The surface of the target that the binder covers is a run of neighboring helices near the start of the chain, where leucines and aromatic side chains form a greasy patch and lysines and an arginine add positive charge along one side. The target is COP9 signalosome complex subunit 2 from Rhabditida, part of a complex best known for removing the NEDD8 tag from cullin-RING ubiquitin ligases. The binder is a 78-residue helical miniprotein.

Target sequence: MDLLQHFYETTLDALKDAKNERLWFKTNTKLGKLFFDLHEFGKLEKIVKQLKFSCKNEMGEEDQRKGTQLLEIYALEIQMYTEQKNNKALKSVYELATQAIHTKSAIPHPLILGTIRGNF
Starting binder sequence: SEKEEAKKELEELIEEADQIAKIKNKLDSFAKELLKEGGPDEKKEIILYKNFFADILDEHMEELKKEIKKLKKKLKKN

Here is the predicted structure of the unmutated complex.
Amino acid sequence: MDLLQHFYETTLDALKDAKNERLWFKTNTKLGKLFFDLHEFGKLEKIVKQLKFSCKNEMGEEDQRKGTQLLEIYALEIQMYTEQKNNKALKSVYELATQAIHTKSAIPHPLILGTIRGNF
Amino acid sequence: SEKEEAKKELEELIEEADQIAKIKNKLDSFAKELLKEGGPDEKKEIILYKNFFADILDEHMEELKKEIKKLKKKLKKN
């Protein structure tokens, strides 16, 4: 058993059970950044998948109210794909990030916007 | 009323602060149990993740304390 995986998954489950969506999202985002710094890209992809799922409505569609959150996720992906030199995925995510800035009335944090623009 | 809405929000923030304190206690207890099982390298990593999550919870708690203080001040003026 991976003791560290058990530890952080148990911690994340406690946040989910407390139904604190803002803290759960913030914690997962910070954990994703940690996995990026550790070059744990498999774990980072799992985090991104969970964060994206949290931005969908009951119909499985992107929630229009989650534009700012989506930009945070795209910034993580841009960093990951840049490090992995996956130019195809990077181009696709950049297009999604651009659409979110223009169409979802997101107010991007300056550091997140700098991450998006700095990799292009 | 505006006063009743502020009282409800204050109660919700206090409840959230209590939940965060409980999660931090669970984190500390769980880390303690895992430290009994891990080898030296695992113990170092357990401490790293414990401190990582504790910092996030502490930061969130400080944000809650500021909002609670703001609402208490608002309620005292009325």

In the starting design, helix 1 of the binder sets Leu27, Phe30, Ala31 and Leu34 around Phe7 of the target. Helix 2 of the binder lays Tyr49, Phe52 and Phe53 across the greasy patch, while Glu63 forms a salt bridge with target Lys26. Each mutant below changes one or two binder residues of the incumbent, the best design so far, and replaces it only if predicted to bind better. Structures and outcomes alike are computed, the outcomes being judged from the modelled interface; nothing here was measured in a laboratory.

Problem: Leu27, in helix 1 of the binder, rests against target Phe7. If the binder carried Leu27Phe, would its binding to the target get stronger?

Solution: No, predicted binding would stay about the same, so the incumbent keeps Leu27. The new Phe27 still lies against target Phe7. Binder Ile46 also reaches Phe7, while binder Tyr49 loses target Phe35. Both side chains are greasy, which may be why the exchange is nearly neutral.

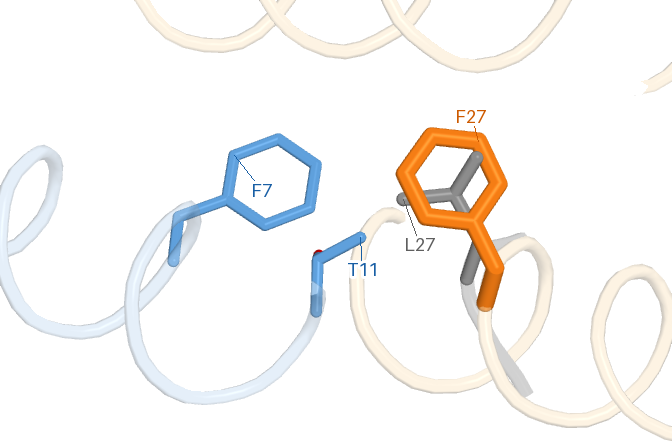
Close-up of Leu27Phe, with the old side chain in gray, the new one in orange, and target residues Phe7 and Thr11 in blue. Throughout, dashed lines are the polar contacts of just the one model drawn; the text follows the consensus of the predictions, so the two can differ.

Problem: Tyr49, in helix 2 of the binder, touches target Leu4, Phe7, Tyr8, Leu34 and Phe35. Further along that helix, His60 sits against target Leu23. Where does the Tyr49Asp/His60Tyr variant land relative to the incumbent?

Solution: Below it, according to the prediction, and the incumbent stands. The model does not place the mutant reliably on the target, so no new contacts can be read. A likely reason is that Asp49 would put a small negative charge where a broad aromatic ring met greasy residues. The two substitutions were made together, so the share of His60Tyr is unknown.

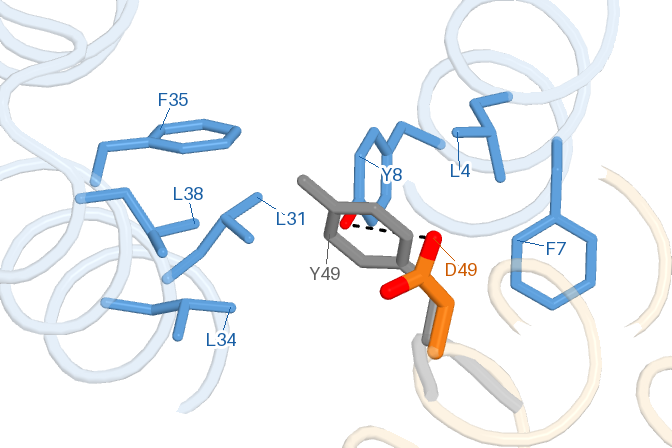
Close-up of Tyr49Asp, with target residues Leu4, Phe7, Tyr8, Leu31, Leu34, Phe35 and Leu38.

Problem: Leu48, in helix 2 of the binder, has no lasting contact with the target. Its neighbor Tyr49 touches target Leu4, Phe7, Tyr8, Leu34 and Phe35. Assess whether Leu48Phe/Tyr49Trp damages binding to the target.

Solution: It doesn't; predicted binding improves, and both substitutions are carried forward. Phe48 now meets target Leu34. Trp49 keeps Leu4, Phe7, Tyr8 and Leu34, adds Leu31 and gives up Phe35. Nearby, binder Phe53 gains target Leu15, Ile56 gains Lys26 and Leu57 gains Leu23, while binder Ile23 loses Leu15. Larger aromatic surface over a greasy patch probably helps, though the pair cannot be divided into separate contributions.

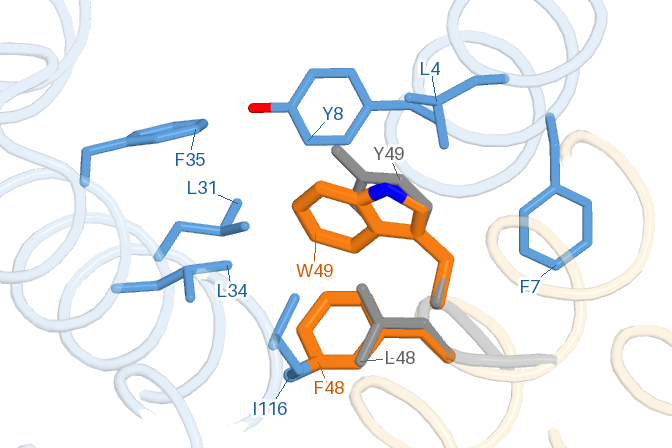
Close-up of Tyr49Trp and Leu48Phe, the old binder laid onto the new pose, with target residues Leu4, Phe7, Tyr8, Leu31, Leu34, Phe35 and Ile116.

Problem: In the incumbent, binder Trp49 covers target Leu4, Phe7, Tyr8, Leu31 and Leu34. Binder Ile56, also in helix 2, lies against target Lys26, Thr27 and Lys30. If the binder carried Trp49Val/Ile56Gln, would its binding to the target get stronger?

Solution: No, it would weaken severely instead, by prediction, and the incumbent is unchanged. The mutant has no trustworthy modelled position on the target, so the fate of each contact is unknown. Valine is greasy but much smaller than tryptophan, and that lost surface may matter; the polar Gln56 could also contribute, and this pair does not tell them apart.

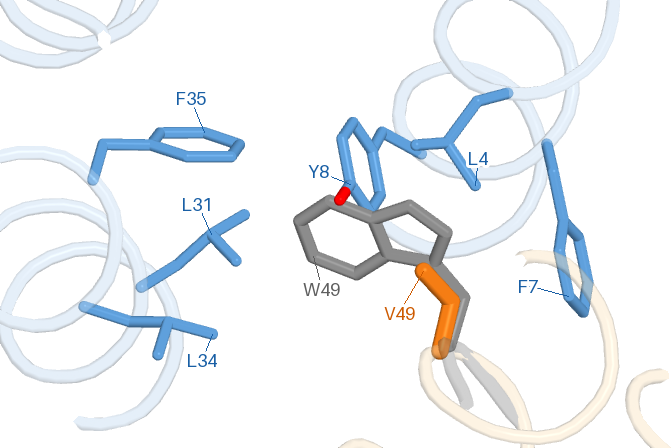
Close-up of Trp49Val, with target residues Leu4, Phe7, Tyr8, Leu31, Leu34 and Phe35.

Problem: Leu64, toward the far end of helix 2 of the binder, only grazes target Arg22. Where does the Leu64Asp variant land relative to the incumbent?

Solution: Far below it in the prediction, so Leu64 stays. Asp64 makes no lasting contact, even though its negative charge might have been expected to suit Arg22. Elsewhere, binder Phe53 gains target Phe7 and binder Ile46 loses target Leu3. These small shifts do not explain so large a drop.

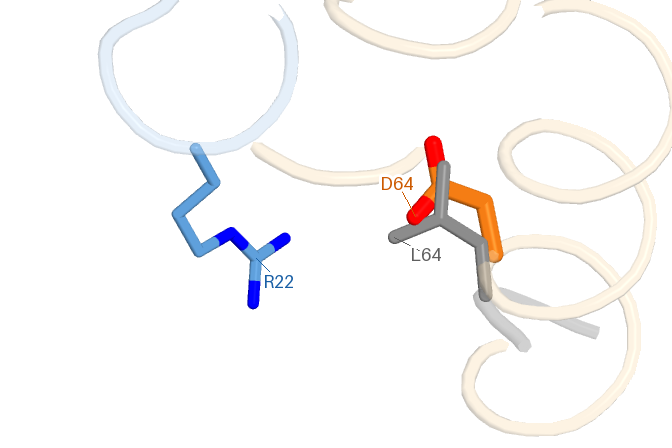
Close-up of Leu64Asp, with target residue Arg22.

Problem: Lys44, in helix 2 of the binder, has no steady partner on the target, while its neighbor Glu45 lies against target Leu4. Assess whether Lys44Pro/Glu45Asp damages binding to the target.

Solution: It does; predicted binding suffers, and the incumbent remains. Neither Pro44 nor Asp45 holds a steady contact, so Leu4 loses its partner at position 45. Binder Trp49 also loses target Tyr8, and binder Phe53 loses target Leu15. Aspartate is shorter than glutamate, which may explain the lost contact with Leu4, but proline arrived at the same time and could be responsible for part or all of the decline.

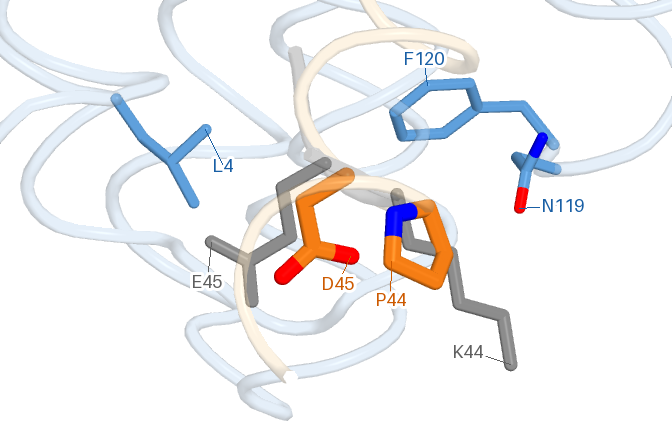
Close-up of Glu45Asp and Lys44Pro, with target residues Leu4, Asn119 and Phe120.

Problem: Phe30, in helix 1 of the binder, touches target His6, Phe7 and Thr10. Phe53, in helix 2, touches target Tyr8, Thr11, Leu12, Leu15 and Thr27. If the binder carried Phe30Asn/Phe53Gln, would its binding to the target get stronger?

Solution: No, it is predicted to weaken instead, and both phenylalanines stay. Asn30 keeps only Phe7. Gln53 keeps Tyr8 and Thr11, adding a hydrogen bond to Thr11, but loses Leu12, Leu15 and Thr27. Binder Ile23 gains target Ala14 and Leu15, while binder Ile46 loses Leu3 and Ile56 loses Lys26. Two polar side chains replacing greasy rings probably cost more than one hydrogen bond returns, though the substitutions are not separated.

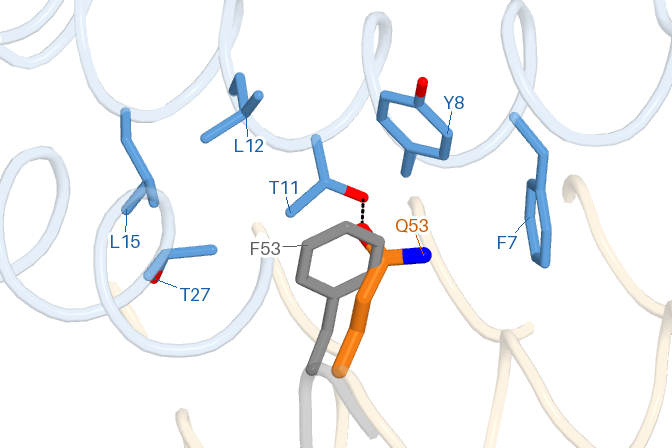
Close-up of Phe53Gln, with target residues Phe7, Tyr8, Thr11, Leu12, Leu15 and Thr27.

Problem: Ala31, a small residue in helix 1 of the binder, sits against target Phe7. Where does the Ala31Leu variant land relative to the incumbent?

Solution: Far below it, by prediction, and the alanine is kept. Leu31 has no steady contact with the target, despite being larger and greasier. Binder Phe53 gains Phe7 but loses target Leu15, and binder Trp49 loses target Tyr8. The likely reason is size: there seems to be little room for a bulkier side chain here.

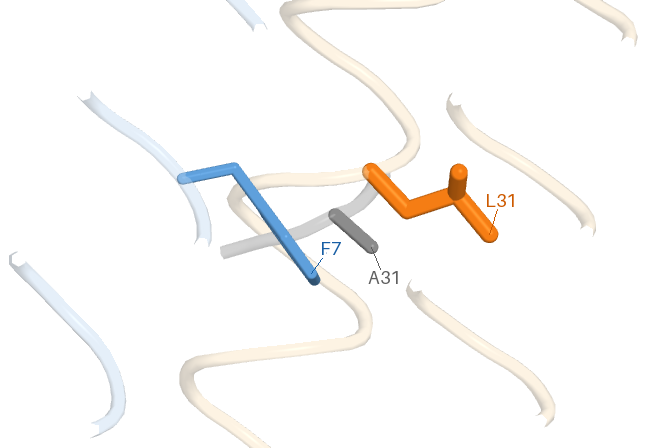
Close-up of Ala31Leu, with target residue Phe7.

Problem: Phe53 of the binder touches target Tyr8, Thr11, Leu12, Leu15 and Thr27. Assess whether Phe53Tyr, which adds one hydroxyl group to the ring, damages binding to the target.

Solution: It does; binding suffers in the prediction, and Phe53 remains. Tyr53 keeps Thr11 and Thr27 and gains Phe7, but loses Tyr8, Leu12 and Leu15. Binder Ala31 also loses Phe7, and binder Trp49 loses Tyr8. The added polar group probably sits poorly in a largely greasy setting.

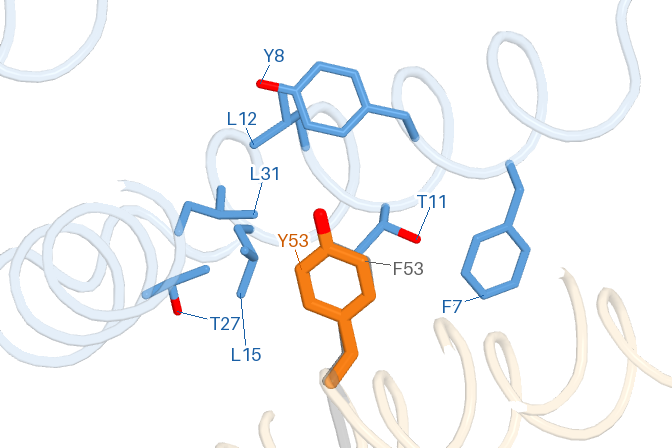
Close-up of Phe53Tyr, with target residues Phe7, Tyr8, Thr11, Leu12, Leu15, Thr27 and Leu31.

Problem: Ile20, in helix 1 of the binder, is at the margin of the interface, with only slight contact to target Asn20 and Leu23. If the binder carried Ile20Thr, would its binding to the target get stronger?

Solution: Yes, it is predicted to get stronger, and Thr20 joins the incumbent. Yet Thr20 makes the same slight contacts as before. Elsewhere, target Leu15 gains binder Ile23 and loses binder Phe53. The contacts do not account for the improvement.

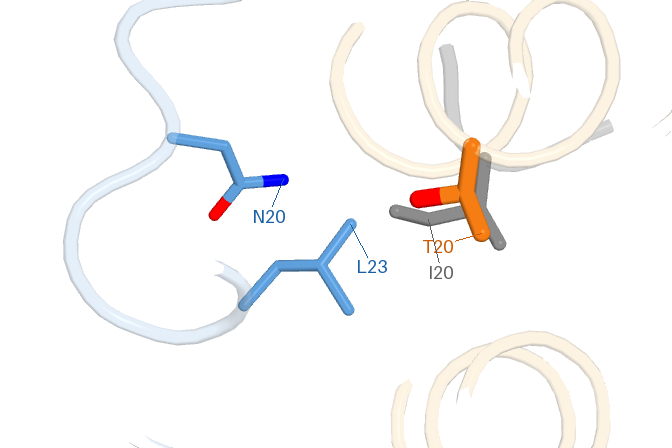
Close-up of Ile20Thr, with target residues Asn20 and Leu23.

Problem: Glu59, in helix 2 of the binder, forms a salt bridge with target Lys30. Where does the Glu59Gln variant land relative to the incumbent?

Solution: Below it, the prediction says, and the glutamate stays. Gln59 comes close to Lys30 but makes little contact, and the salt bridge is gone. Binder Trp49 also loses target Phe35. Glutamine is nearly the same size as glutamate but uncharged, so the lost attraction to lysine is the probable reason.

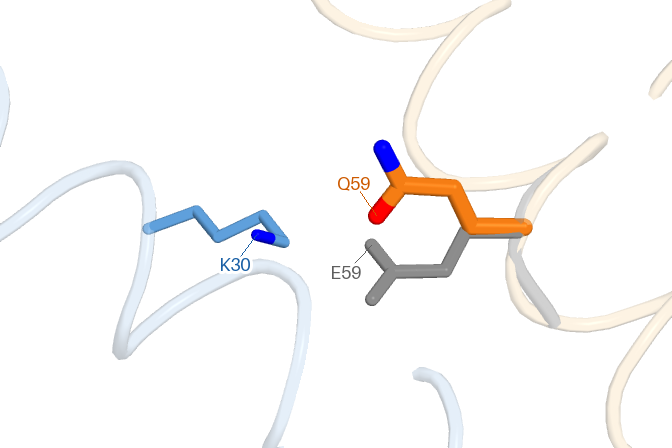
Close-up of Glu59Gln, with target residue Lys30.

Problem: Glu45 of the binder lies against target Leu4. His60, near the other end of helix 2, touches target Arg22 and Leu23 and hydrogen-bonds to target Lys26. Assess whether Glu45Gln/His60Phe damages binding to the target.

Solution: It doesn't; predicted binding improves, and both substitutions enter the incumbent. Gln45 still meets Leu4. Phe60 gives up the hydrogen bond but touches Asn20, Arg22, Leu23 and Lys26. Binder Glu59 also gains contact and a salt bridge with Lys26. The wider contact of a greasy ring at position 60 may be the reason, but the pair does not show how much either substitution contributes.

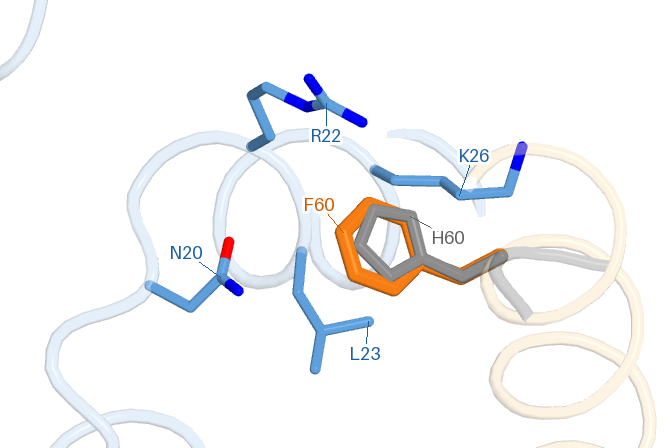
Close-up of His60Phe, with target residues Asn20, Arg22, Leu23 and Lys26.

Problem: Gln19, in helix 1 of the binder, touches target Ala18, hydrogen-bonds to that residue's backbone and also hydrogen-bonds to target Asn20. Trp49 covers target Leu4, Phe7, Tyr8, Leu31, Leu34 and Phe35. If the binder carried Gln19Phe/Trp49Val, would its binding to the target get stronger?

Solution: No, it would weaken greatly instead, by prediction, so the incumbent holds. Phe19 touches Ala18 and Asn20 without the hydrogen bonds. Val49 reaches only Leu4 and Phe7. Binder Ile23 trades target Leu15 for Ala14, and binder Ile46 trades Leu3 for Phe7. Valine's smaller surface is a likely factor, but the lost hydrogen bonds at position 19 may count too.

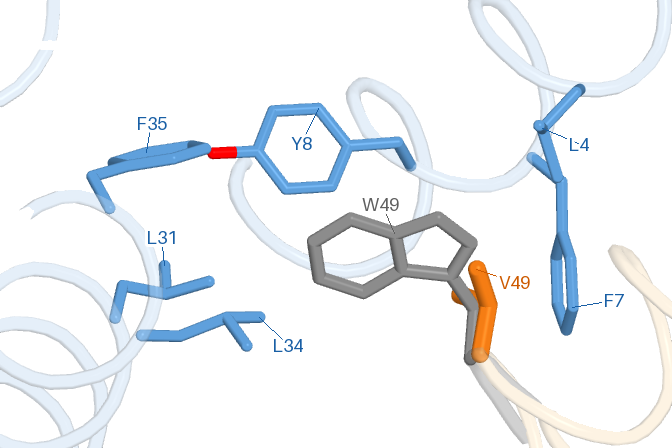
Close-up of Trp49Val, with target residues Leu4, Phe7, Tyr8, Leu31, Leu34 and Phe35.

Problem: Ala31 of the binder sits against target Phe7, and Gly38, in the loop between the binder's helices, has slight contact with target Leu3. Where does the Ala31Trp/Gly38Trp variant land relative to the incumbent?

Solution: Far below it, as predicted, and neither tryptophan is kept. Trp31 still touches Phe7, and Trp38 gains firm contact with Leu3. However, binder Leu27 exchanges Phe7 for target Thr11, Gln19 loses contact with Ala18 and Ile23 loses Leu15, while Glu16 gains Arg22. The bulk of the new side chains may disturb the fit around them, though which one matters more is unresolved.

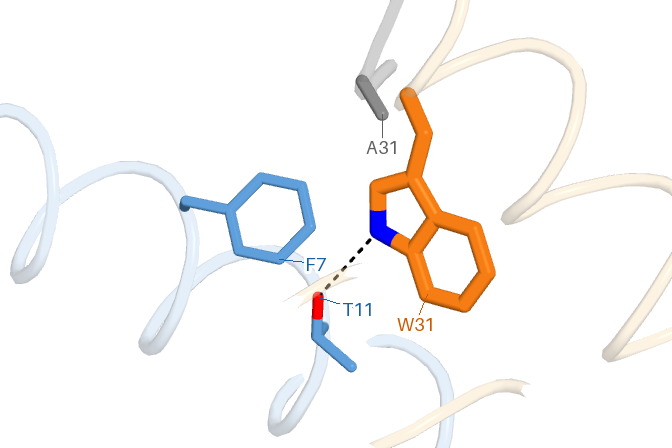
Close-up of Ala31Trp, with target residues Phe7 and Thr11.

Problem: Ile23, in helix 1 of the binder, lies against target Leu15. Phe53 touches target Tyr8, Thr11, Leu12, Thr27 and Leu31. Assess whether Ile23Leu/Phe53Asn damages binding to the target.

Solution: It does; binding suffers heavily in the prediction, and the incumbent is retained. Leu23 meets Ala14 instead of Leu15, and Asn53 is left with a hydrogen bond to Thr11. Binder Glu16 loses contact with target Asn20, Gln19 loses its contact and hydrogen bond with Ala18, and Leu27 gains Thr11. Replacing a greasy ring with a small polar group is the likelier cause, but Ile23Leu is not tested apart from it.

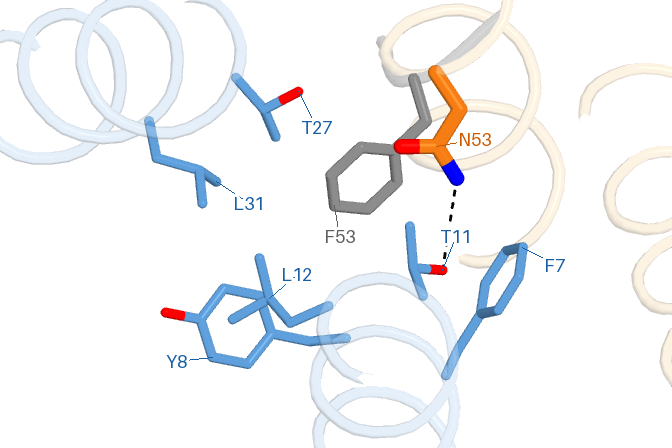
Close-up of Phe53Asn, with target residues Phe7, Tyr8, Thr11, Leu12, Thr27 and Leu31.

Problem: Phe52, in helix 2 of the binder, touches target Lys30, Leu31 and Leu34, and Leu57 touches target Leu23. If the binder carried Phe52Tyr/Leu57Pro, would its binding to the target get stronger?

Solution: No, it is predicted to weaken drastically instead, and both original residues stay. The model gives no dependable placement for the mutant, so its contacts are unknown. Proline tends to break helices, which may be the main trouble in helix 2, but the effect of Phe52Tyr cannot be isolated.

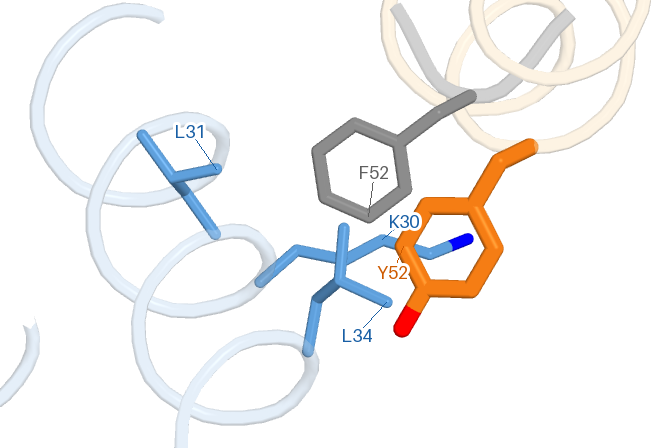
Close-up of Phe52Tyr, with target residues Lys30, Leu31 and Leu34.

The best design overall is therefore the starting binder with Ile20Thr, Glu45Gln, Leu48Phe, Tyr49Trp and His60Phe. It is predicted to bind far better than the start, and its modelled interface is confident.

Final binder sequence: SEKEEAKKELEELIEEADQTAKIKNKLDSFAKELLKEGGPDEKKQIIFWKNFFADILDEFMEELKKEIKKLKKKLKKN

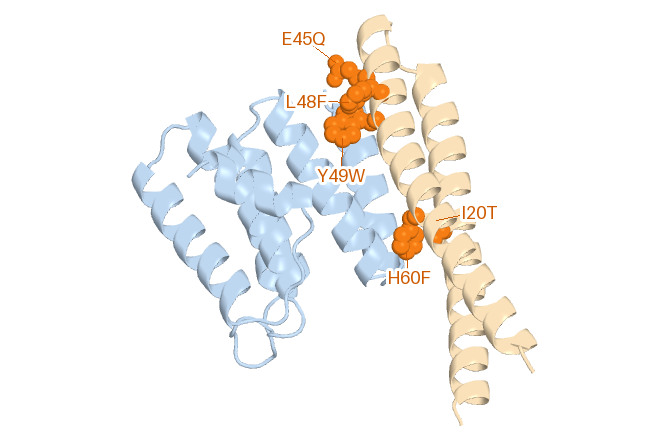
The whole final complex, with the target in pale blue, the binder in pale orange, and the side chains that differ from the start as orange spheres.

What does this target want from a binder? The predictions favor broad, greasy contact from helix 2. Position 49 favors a large aromatic, with Trp in the best design; Asp and Val fare worse there, though always alongside another change. Position 53 favors Phe: Tyr alone is worse, and Gln and Asn fail in pairs despite hydrogen bonds to target Thr11. Phe48 and Phe60 each arrive in an improving pair, so their own shares remain open. Around target Phe7, position 31 should stay small, since Leu alone is far worse and Trp fails in a pair, while position 27 accepts Leu or Phe. Near the target's lysines, position 59 needs a negative charge. Position 45 can be Gln, and a shorter Asp is doubtful. Thr20 helps and Asp64 hurts for reasons the contacts do not show. It is also wise to avoid proline within helix 2, though both mutants carrying it had a second change, and to keep Phe30, Phe52 and Ile56, whose replacements were tried only in losing pairs.